# Fitting a helical minibinder to WspB

This site poses a problem of mixed chemistry. Leucines and other greasy side chains lie among charged groups, amides and loop backbone, so a binder has to cover hydrocarbon without stranding polar atoms away from water. The target is WspB, a chemotaxis-related protein from Acetobacteraceae, and the binder is an 87-residue helical miniprotein. All structures and binding changes here come from a computer model judging predicted interfaces, and none is measured.

Target sequence: MLFLLFRLGEDRYAIEAGRIGEVLPMVRIKALPGAPRGVAGLIDHRGAPVPVIDLSALAQGRPAASRLSTRIVLLRDGTPDGTPRWLGLILEHATETLRCEPGDFVDPGVGGGEAPLLGPVRPDPDGMIQWIDPRALLSAEVKDLLFQQAAEAG

Starting binder: SKLEKLIEKFFRRLREKLKNAKEEEAYDKMLEAVKEFVEDLREEIGIESKKEIVKALVELVKAMKKNAEFAQYTFMLKQVILKVLRQ

Structure prediction before any mutation:
């Protein structure tokens, strides 16, 4: 399985590359007043407004640095009725990929079911890598409100 | 003495810590609050094993997800907890 690697602060993370529809450079992001915490705003993607989450802001409380290695990745975030919608993530140091097995990731605390909410991690010579499921970054209610606000602003 | 009371205490402390904090200070304030919560588990309930501490931290995450004031910090809380557990 192929993963896109990125960083939040000093820590390393991975997202399934198969969920990525498109990778963009840092483009202009229009602020969205009243948006949930960690939302950077909207981008215009092929004429449609797409909400963008800043994972560095969400995890660390500070905006992602706008460097050449910073990317906006567009993910498919389907609705319950199967209507496609796009969600953008701002990822720092998003320039490496990793091919490994999903089974290389393990629960971080004690084994078993006690810690499923903490997410799986993989040891690596350059530091531990946490697998992020983008669908779990915001609650379904918050995402629905965000997409409603984006449609209204666009 | 119950875990629920310590979770309520955690949210009261977090509210005070974030009251005048800049957004970029939120991670460090969350880290302080989680460390205090772990110490309270030891001192007030007698929970000392890593397994029991992890169970309590999972309950804290569940409580934050349901807390209207703090639900948006749930992802940050998870990252802070992982940091604490590595140390």
């Amino acid at each position: 399985m192929l993963f896109l690697l990125f960083r939040l602060g000093e820590d390393r993370y991975a997202i399934e590359a198969g969920r990525i529809g498109e990778v963009l450079p840092m483009v202009r992001i229009k602020a969205l007043p009243g948006a949930p915490r960690g939302v950077a705003g909207l981008i215009d993607h092929r004429g449609a407004p797409v909400p963008v989450i800043d994972l560095s802001a969400l995890a660390q409380g500070r905006p992602a640095a706008s460097r050449l290695s910073t990317r906006i990745v567009l993910l498919r975030d389907g609705t319950p009725d199967g209507t496609p919608r796009w969600l953008g993530l701002i990822l720092e140091h998003a320039t490496e990929t990793l091919r490994c097995e999903p089974g290389d990731f393990v629960d971080p605390g004690v084994g078993g079911g006690e810690a499923p909410l903490l997410g799986p991690v993989r040891p690596d010579p350059d530091g531990m890598i946490q697998w992020i499921d983008p669908r779990a970054l915001l609650s379904a209610e918050v995402k629905d409100l965000l997409f409603q606000q984006a449609a209204e602003a666009g | 003495s119950k875990l629920e009371k310590l979770i309520e205490k955690f949210f009261r402390r977090l509210r005070e810590k974030l009251k005048n904090a800049k957004e970029e200070e939120a991670y460090d304030k969350m880290l302080e609050a989680v460390k205090e919560f772990v110490e309270d588990l030891r001192e007030e309930i007698g929970i000392e094993s890593k397994k029991e501490i992890v169970k309590a931290l999972v309950e804290l995450v569940k409580a934050m997800k349901k807390n209207a004031e703090f639900a948006q910090y749930t992802f940050m809380l998870k990252q802070v907890i992982l940091k604490v557990l590595r140390q």

Each mutant is built on the working design, meaning the best so far, and compared with it.

## Helix 4 and the loop leading into it

The first mutant combines Y27T, K51Y, Y73D and Q79Y. On the target, the binder's Tyr27 touches Gln60, Lys51 touches Val110, Tyr73 rests against Arg37, and Gln79 hydrogen-bonds to Tyr13 and Gln130. What this variant does to predicted binding is reduce it sharply. The model cannot place the binder reliably, so there are no new contacts to read and no way to single out a culprit.

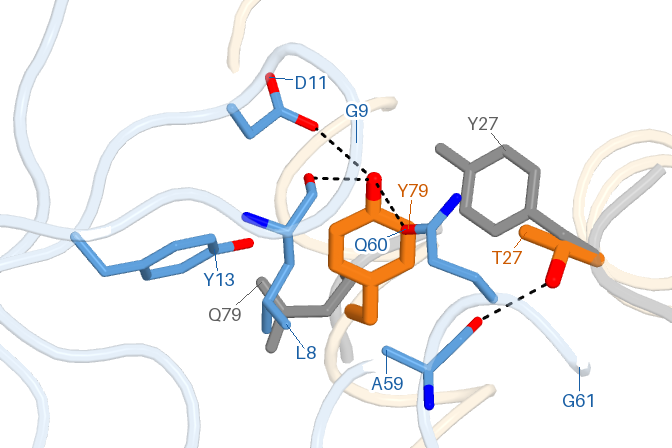
Q79Y and Y27T near target Leu8, Asp11, Tyr13 and Gln60, with old side chains in gray, new ones in orange and target residues in blue. Throughout, dashed lines are the polar contacts of just the one model drawn; the description keeps to bonds found in a majority of the models.

Y73I changes only the loop tyrosine lying against target Arg37. Given this mutation, the binder is predicted to bind worse. Ile73 still reaches the arginine, but binder Glu23 loses touch with target Gly61, and binder Lys78 stops packing against target Leu117. A flat aromatic ring probably suits the guanidinium group better than a branched aliphatic chain does.

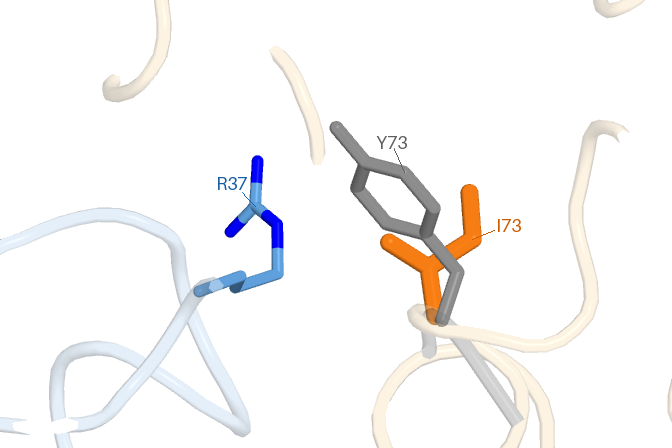
Y73I beside target Arg37.

K78A trims a helix 4 lysine that lies along target Leu117 and hydrogen-bonds to its backbone. Basically, this pushes predicted binding nowhere. Ala78 touches target Leu117 and Leu118, and the binder's Val54 and Val58 pick up target Val110. Either the hydrogen bond is worth little or the added nonpolar contact makes up for it. The working design keeps Lys78.

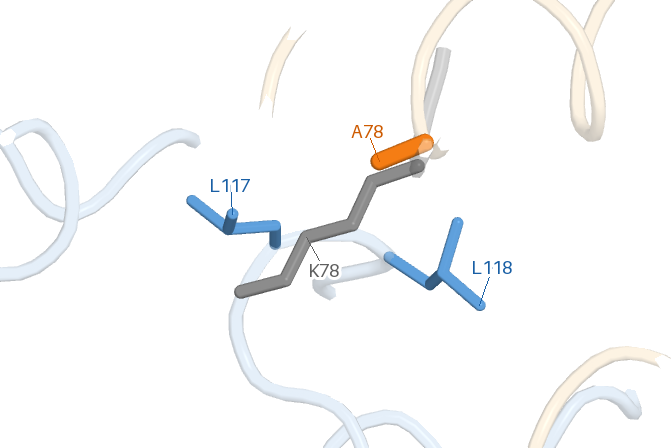
K78A with target Leu117 and Leu118.

Next come E23I, Q72L, M76T and Q79R together. The binder's Glu23 forms a salt bridge with target Arg37, and Gln72 bonds to that arginine through its backbone. Met76 covers target Ala59 and Gln60, while Gln79 bonds to target Tyr13 and Gln130. With these installed, the binder is expected to prove far inferior. No trustworthy docked arrangement emerges. Losing the salt bridge and shrinking the methionine could both matter, but the effects cannot be separated.

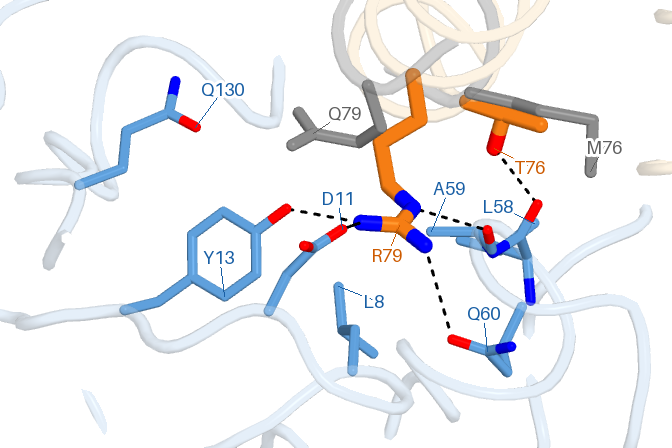
Q79R and M76T near target Asp11, Tyr13, Leu58, Ala59 and Gln60.

F75Y adds a hydroxyl to the binder phenylalanine that sits among target Leu8, Leu58, Ala59, Ile132 and Leu137. Its effect on modelled binding is to reduce it. Tyr75 keeps most of those neighbours, trading Leu8 for Leu55, but finds no hydrogen bond. The likely cost is burying a polar group in a greasy pocket.

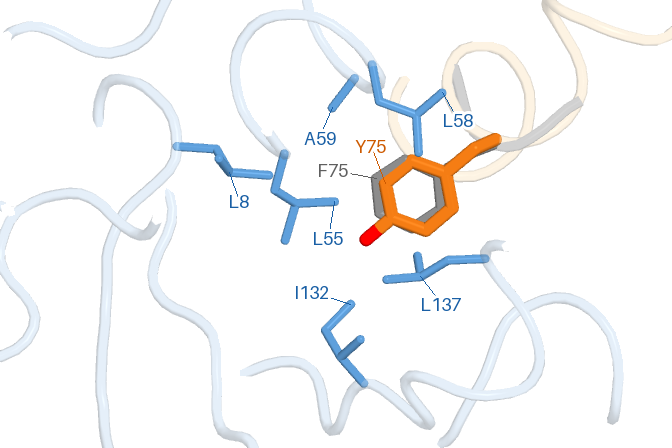
F75Y among target Leu8, Leu55, Leu58, Ala59, Ile132 and Leu137.

## The strands facing helix 4

L82R replaces a binder leucine that touches target Pro108. If the binder is given L82R, it is predicted to bind better. Arg82 lies against target Asp11, Tyr13 and Gln130, and hydrogen-bonds to Gln130 and to the backbone of Arg12 and Met128. A long side chain tipped with hydrogen-bond donors seems to reach polar groups that leucine cannot use, enough to outweigh the lost salt bridge between binder Lys83 and target Asp11. L82R joins the working design.

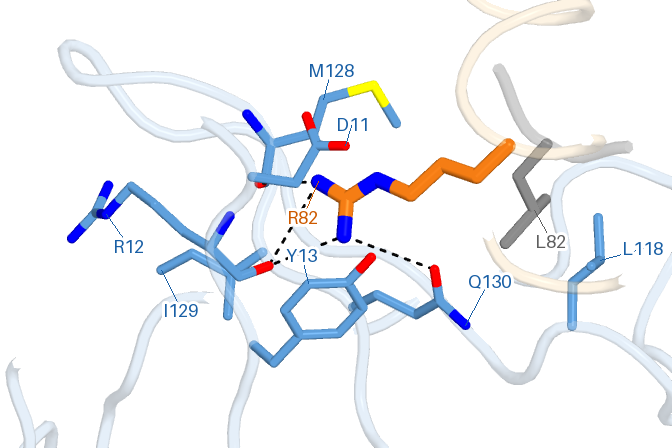
L82R with target Asp11, Arg12, Tyr13, Met128 and Gln130.

Q79Y is now tried alone, replacing a glutamine that touches and hydrogen-bonds to target Tyr13. It pushes predicted binding upward. Tyr79 lies against target Leu8, Ala59 and Gln60 and bonds to Gln60 and the Leu8 backbone, while binder Lys83 regains its salt bridge. Tyrosine appears to suit a spot that offers both nonpolar surface and polar partners, and the mutation is kept. It was also in the first mutant, before Arg82 was present, which shows how little a combined result says about any one member.

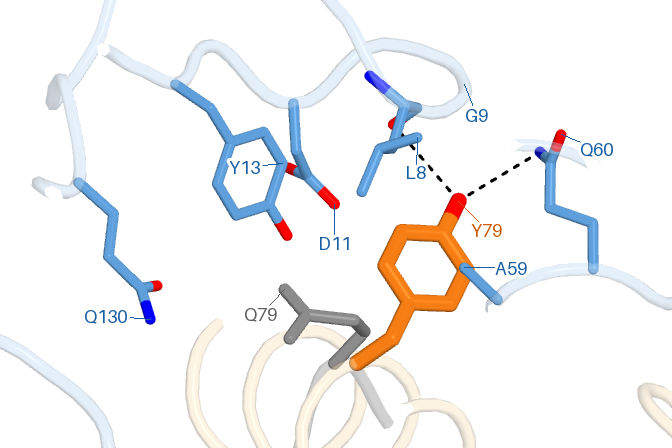
Q79Y with target Leu8, Asp11, Tyr13, Ala59 and Gln60.

## The leucine pocket and the interface rim

Q72E puts a negative charge on the binder loop residue that touches target Arg37 and bonds to it through the backbone. With Q72E installed, the binder is predicted to be an equivalent one. Glu72 makes the same contacts and no salt bridge appears, presumably leaving the unchanged backbone to do the work. The working design keeps Gln72.

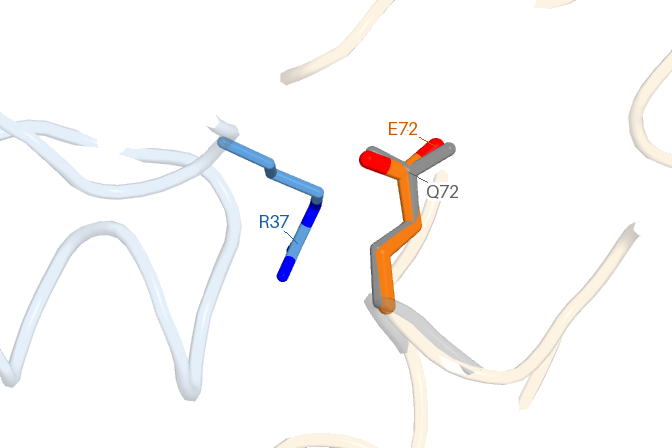
Q72E beside target Arg37.

F75H returns to the binder ring enclosed by target Leu8, Leu58, Ala59, Ile132 and Leu137. It reduces computed binding by a large margin. His75 hydrogen-bonds to the backbone of target Ala136 and Leu137, but packs only against Leu58 and Leu137, and several contacts elsewhere disappear. Together with F75Y, this suggests that the pocket rewards nonpolar filling, and that new hydrogen bonds do not repay its loss.

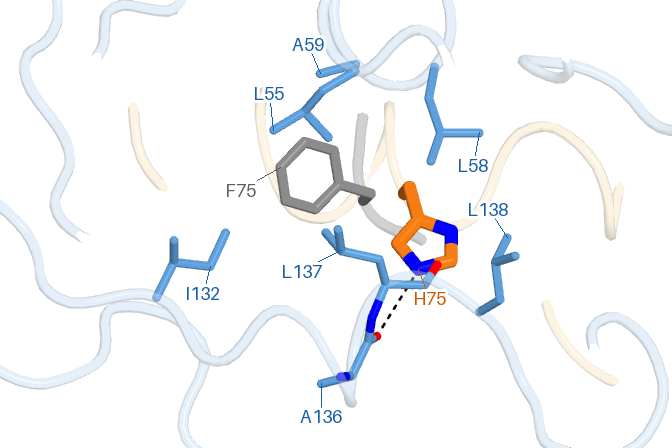
F75H with target Leu58, Ile132, Ala136 and Leu137.

K65R alters a helix 3 lysine that only grazes target Leu117. With this mutation, the binder is expected to bind no differently. Arg65 settles more fully against the leucine, but swapping one long cation for another at the rim seems to add little. It is not carried forward.

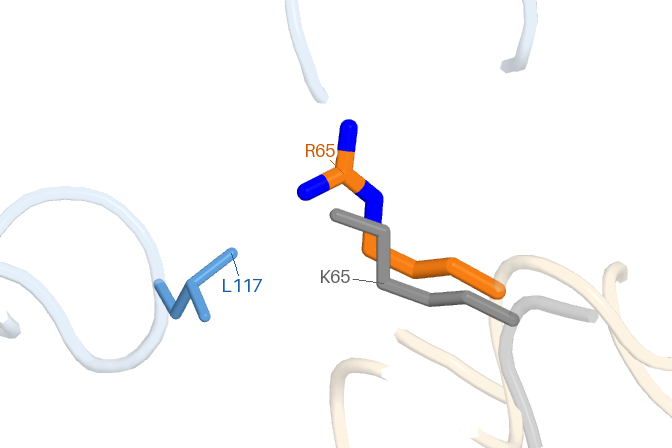
K65R beside target Leu117.

Y79G removes the binder side chain that covers target Leu8, Ala59 and Gln60 and bonds to Leu8 and Gln60. Basically, it pushes predicted binding downward. Gly79 merely brushes target Asp11 and Tyr13, and binder Arg82 loses its packing against target Tyr13 and Gln130. The ring may therefore support its neighbour as well as fill space, and glycine is also a poor helix former.

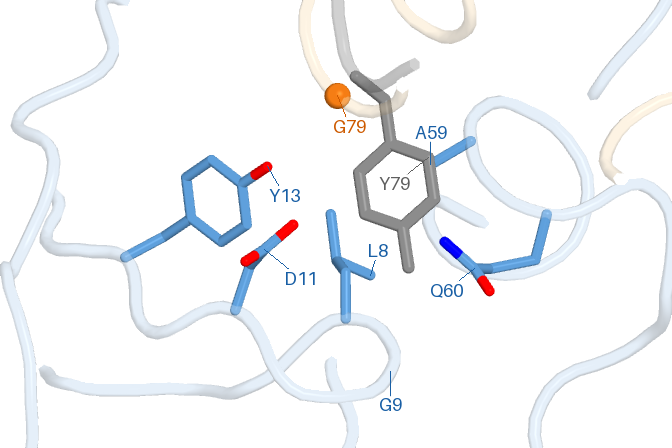
Y79G with target Leu8, Asp11, Tyr13, Ala59 and Gln60.

## Helix 2 and the flanks of helix 4

E24Q neutralizes a helix 2 glutamate that by now makes only glancing contact with target Gln60 and Gly61. With it installed, the binder is expected to be markedly inferior. Gln24 forms a backbone-to-backbone hydrogen bond with target Gly61, as Glu24 did in the starting design. The charge may matter, but the contacts do not explain the drop.

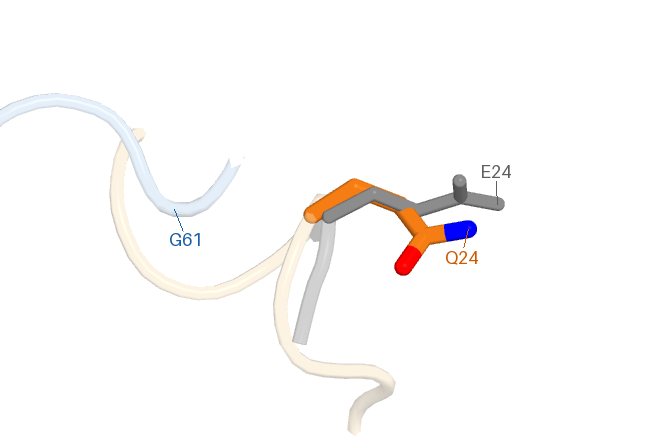
E24Q beside target Gly61.

The next mutant carries A26K, Q72E, K78A and R86Y. The binder's Ala26 has no lasting target contact, Gln72 holds target Arg37 through its backbone, Lys78 bonds to the backbone of target Leu117, and Arg86 pairs with target Asp11. What this set does to predicted binding is improve it, and all four enter the working design. Lys26 stays off the target, Glu72 keeps the backbone bond, Ala78 touches Leu117, and Tyr86 reaches target Val121 and Met128. Binder Tyr79 also gains a hydrogen bond to Asp11. Since Q72E and K78A were neutral alone in earlier backgrounds, the new nonpolar contact at 86 is a tempting explanation, but no mutant isolates it.

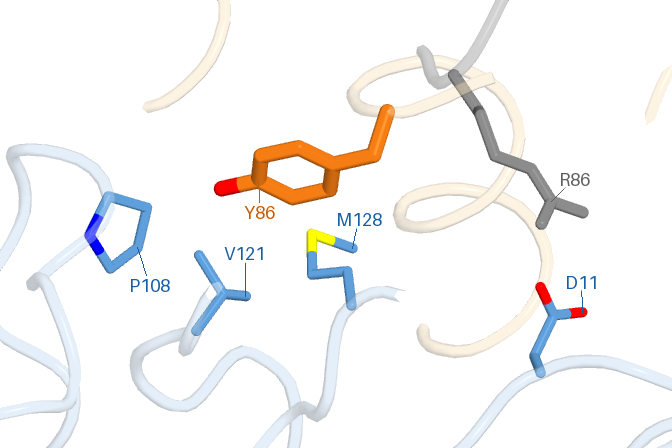
R86Y with target Asp11, Pro108, Val121 and Met128.

E24T, K51N, E72D and R82L arrive together. The binder's Glu24 skims target Gly61, Lys51 skims target Gly109 and Val110, and Glu72 bonds to target Arg37. Arg82 lies among target Asp11, Tyr13, Met128 and Gln130, bonding to the Arg12 and Met128 backbone. Given these mutations, the binder is predicted to bind far worse. Thr24 remains marginal, Asn51 loses contact, Asp72 keeps the backbone bond, and Leu82 touches target Leu118 and Gln130 without hydrogen bonding. Undoing L82R plausibly contributes, although position 24 has also been sensitive, so the blame cannot be assigned.

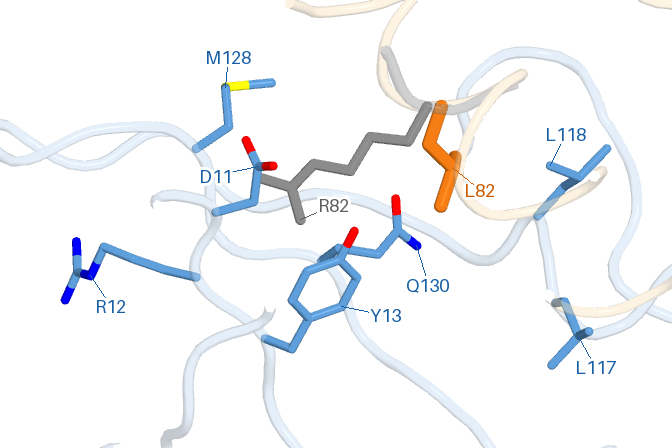
R82L with target Asp11, Arg12, Tyr13, Leu118, Met128 and Gln130.

M76S shortens the binder methionine resting on target Ala59. It pushes modelled binding downward. Ser76 hydrogen-bonds to target Arg37 and the Leu58 backbone, but binder Tyr79 loses its bonds to target Leu8 and Asp11, and binder Tyr27 leaves target Gln60. Methionine's bulk probably helps seat the surrounding side chains in a way a small hydroxyl cannot.

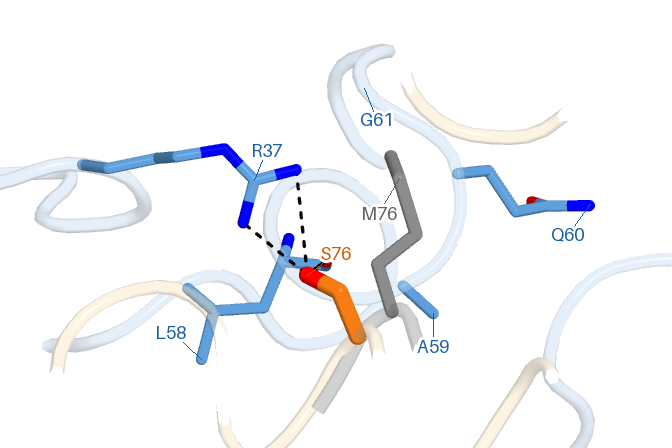
M76S with target Arg37, Leu58, Ala59 and Gln60.

K35R changes a helix 2 lysine with no persistent target contact. With it installed, the binder is predicted to perform about the same. Arg35 also stays clear of the target, as fits a neutral swap, although binder Lys62 gains a contact with target Glu114. Lys35 is retained.

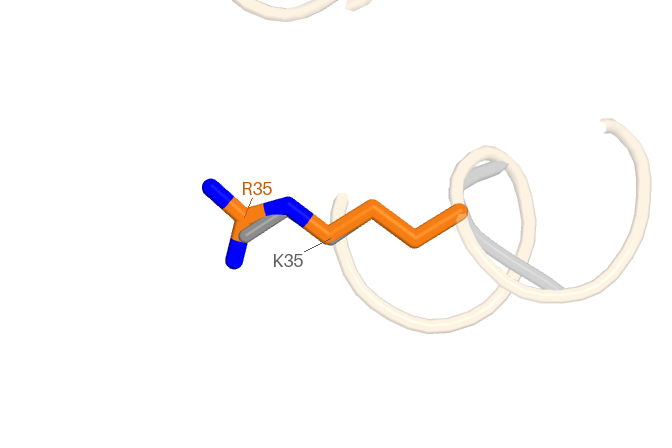
K35R, with no target residue near enough to be drawn.

Another mutant combines K51D, K55R, Y79F and Q87L. The binder's Lys51 grazes target Gly109 and Val110, Lys55 lies against Val110, and Gln87 has no stable partner. Tyr79 is wedged among target Leu8, Asp11, Tyr13, Ala59 and Gln60, bonding to Asp11, Gln60 and the Leu8 backbone. The predicted effect on binding is a steep reduction. Asp51 touches Val110, while Arg55 and Leu87 hold no contact. Phe79 sits against target Leu8, Tyr13, Ala59 and Ile132 with no hydrogen bonds, and binder Phe75 loses Leu8 and Ile132. The missing hydroxyl is a reasonable suspect, but it is never tested alone.

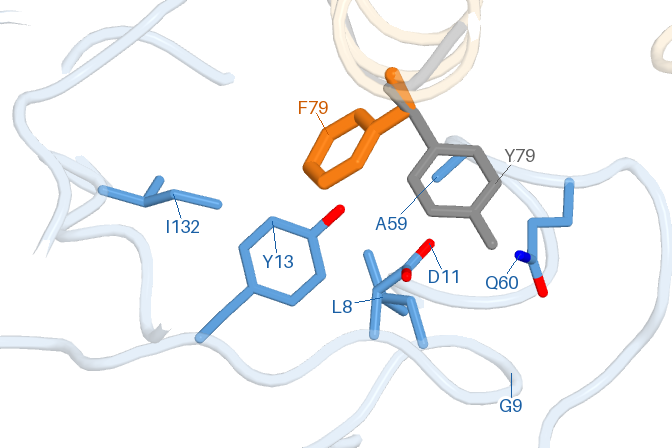
Y79F with target Leu8, Asp11, Tyr13, Ala59, Gln60 and Ile132.

## The whole interface

The best design carries A26K, Q72E, K78A, Q79Y, L82R and R86Y. It is predicted to bind far better than the starting binder, and the model is confident of its interface.

Final binder: SKLEKLIEKFFRRLREKLKNAKEEEKYDKMLEAVKEFVEDLREEIGIESKKEIVKALVELVKAMKKNAEFAEYTFMLAYVIRKVLYQ

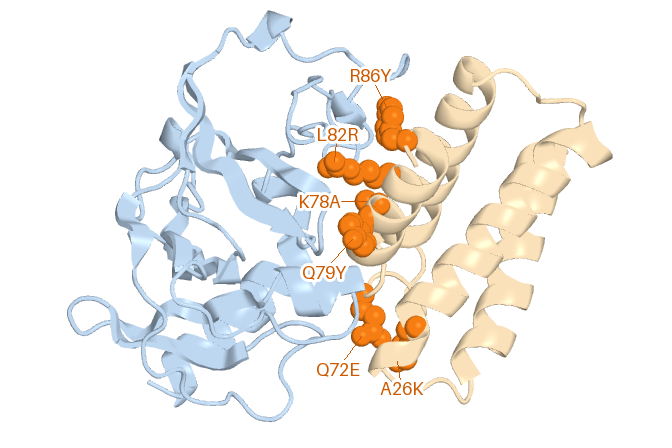
The final complex, with the target in pale blue, the binder in pale orange and side chains that differ from the start as orange spheres.

The predictions favor a binder whose helix 4 carries the interface, with each side chain matched to its own patch. Position 75 wants phenylalanine in the target's leucine-rich pocket, with methionine at 76 beside it. Position 79 favors tyrosine, offering both a ring and hydrogen bonds around target Leu8, Asp11 and Gln60. Position 82 favors arginine, reaching the backbone of target Arg12 and Met128. Tyrosine at 86, over target Val121 and Met128, belongs to the best design, though its own contribution is uncertain.

Toward the edges, the predictions favor an aromatic ring at binder position 73 against target Arg37, which also pairs with binder Glu23. Glu24 is worth keeping even though the reason is unclear. Binder positions 35, 65, 72 and 78 tolerate the swaps tried singly. The changes to avoid are polar rings at 75, very small side chains at 76 or 79, and giving up nonpolar packing there simply to gain a hydrogen bond.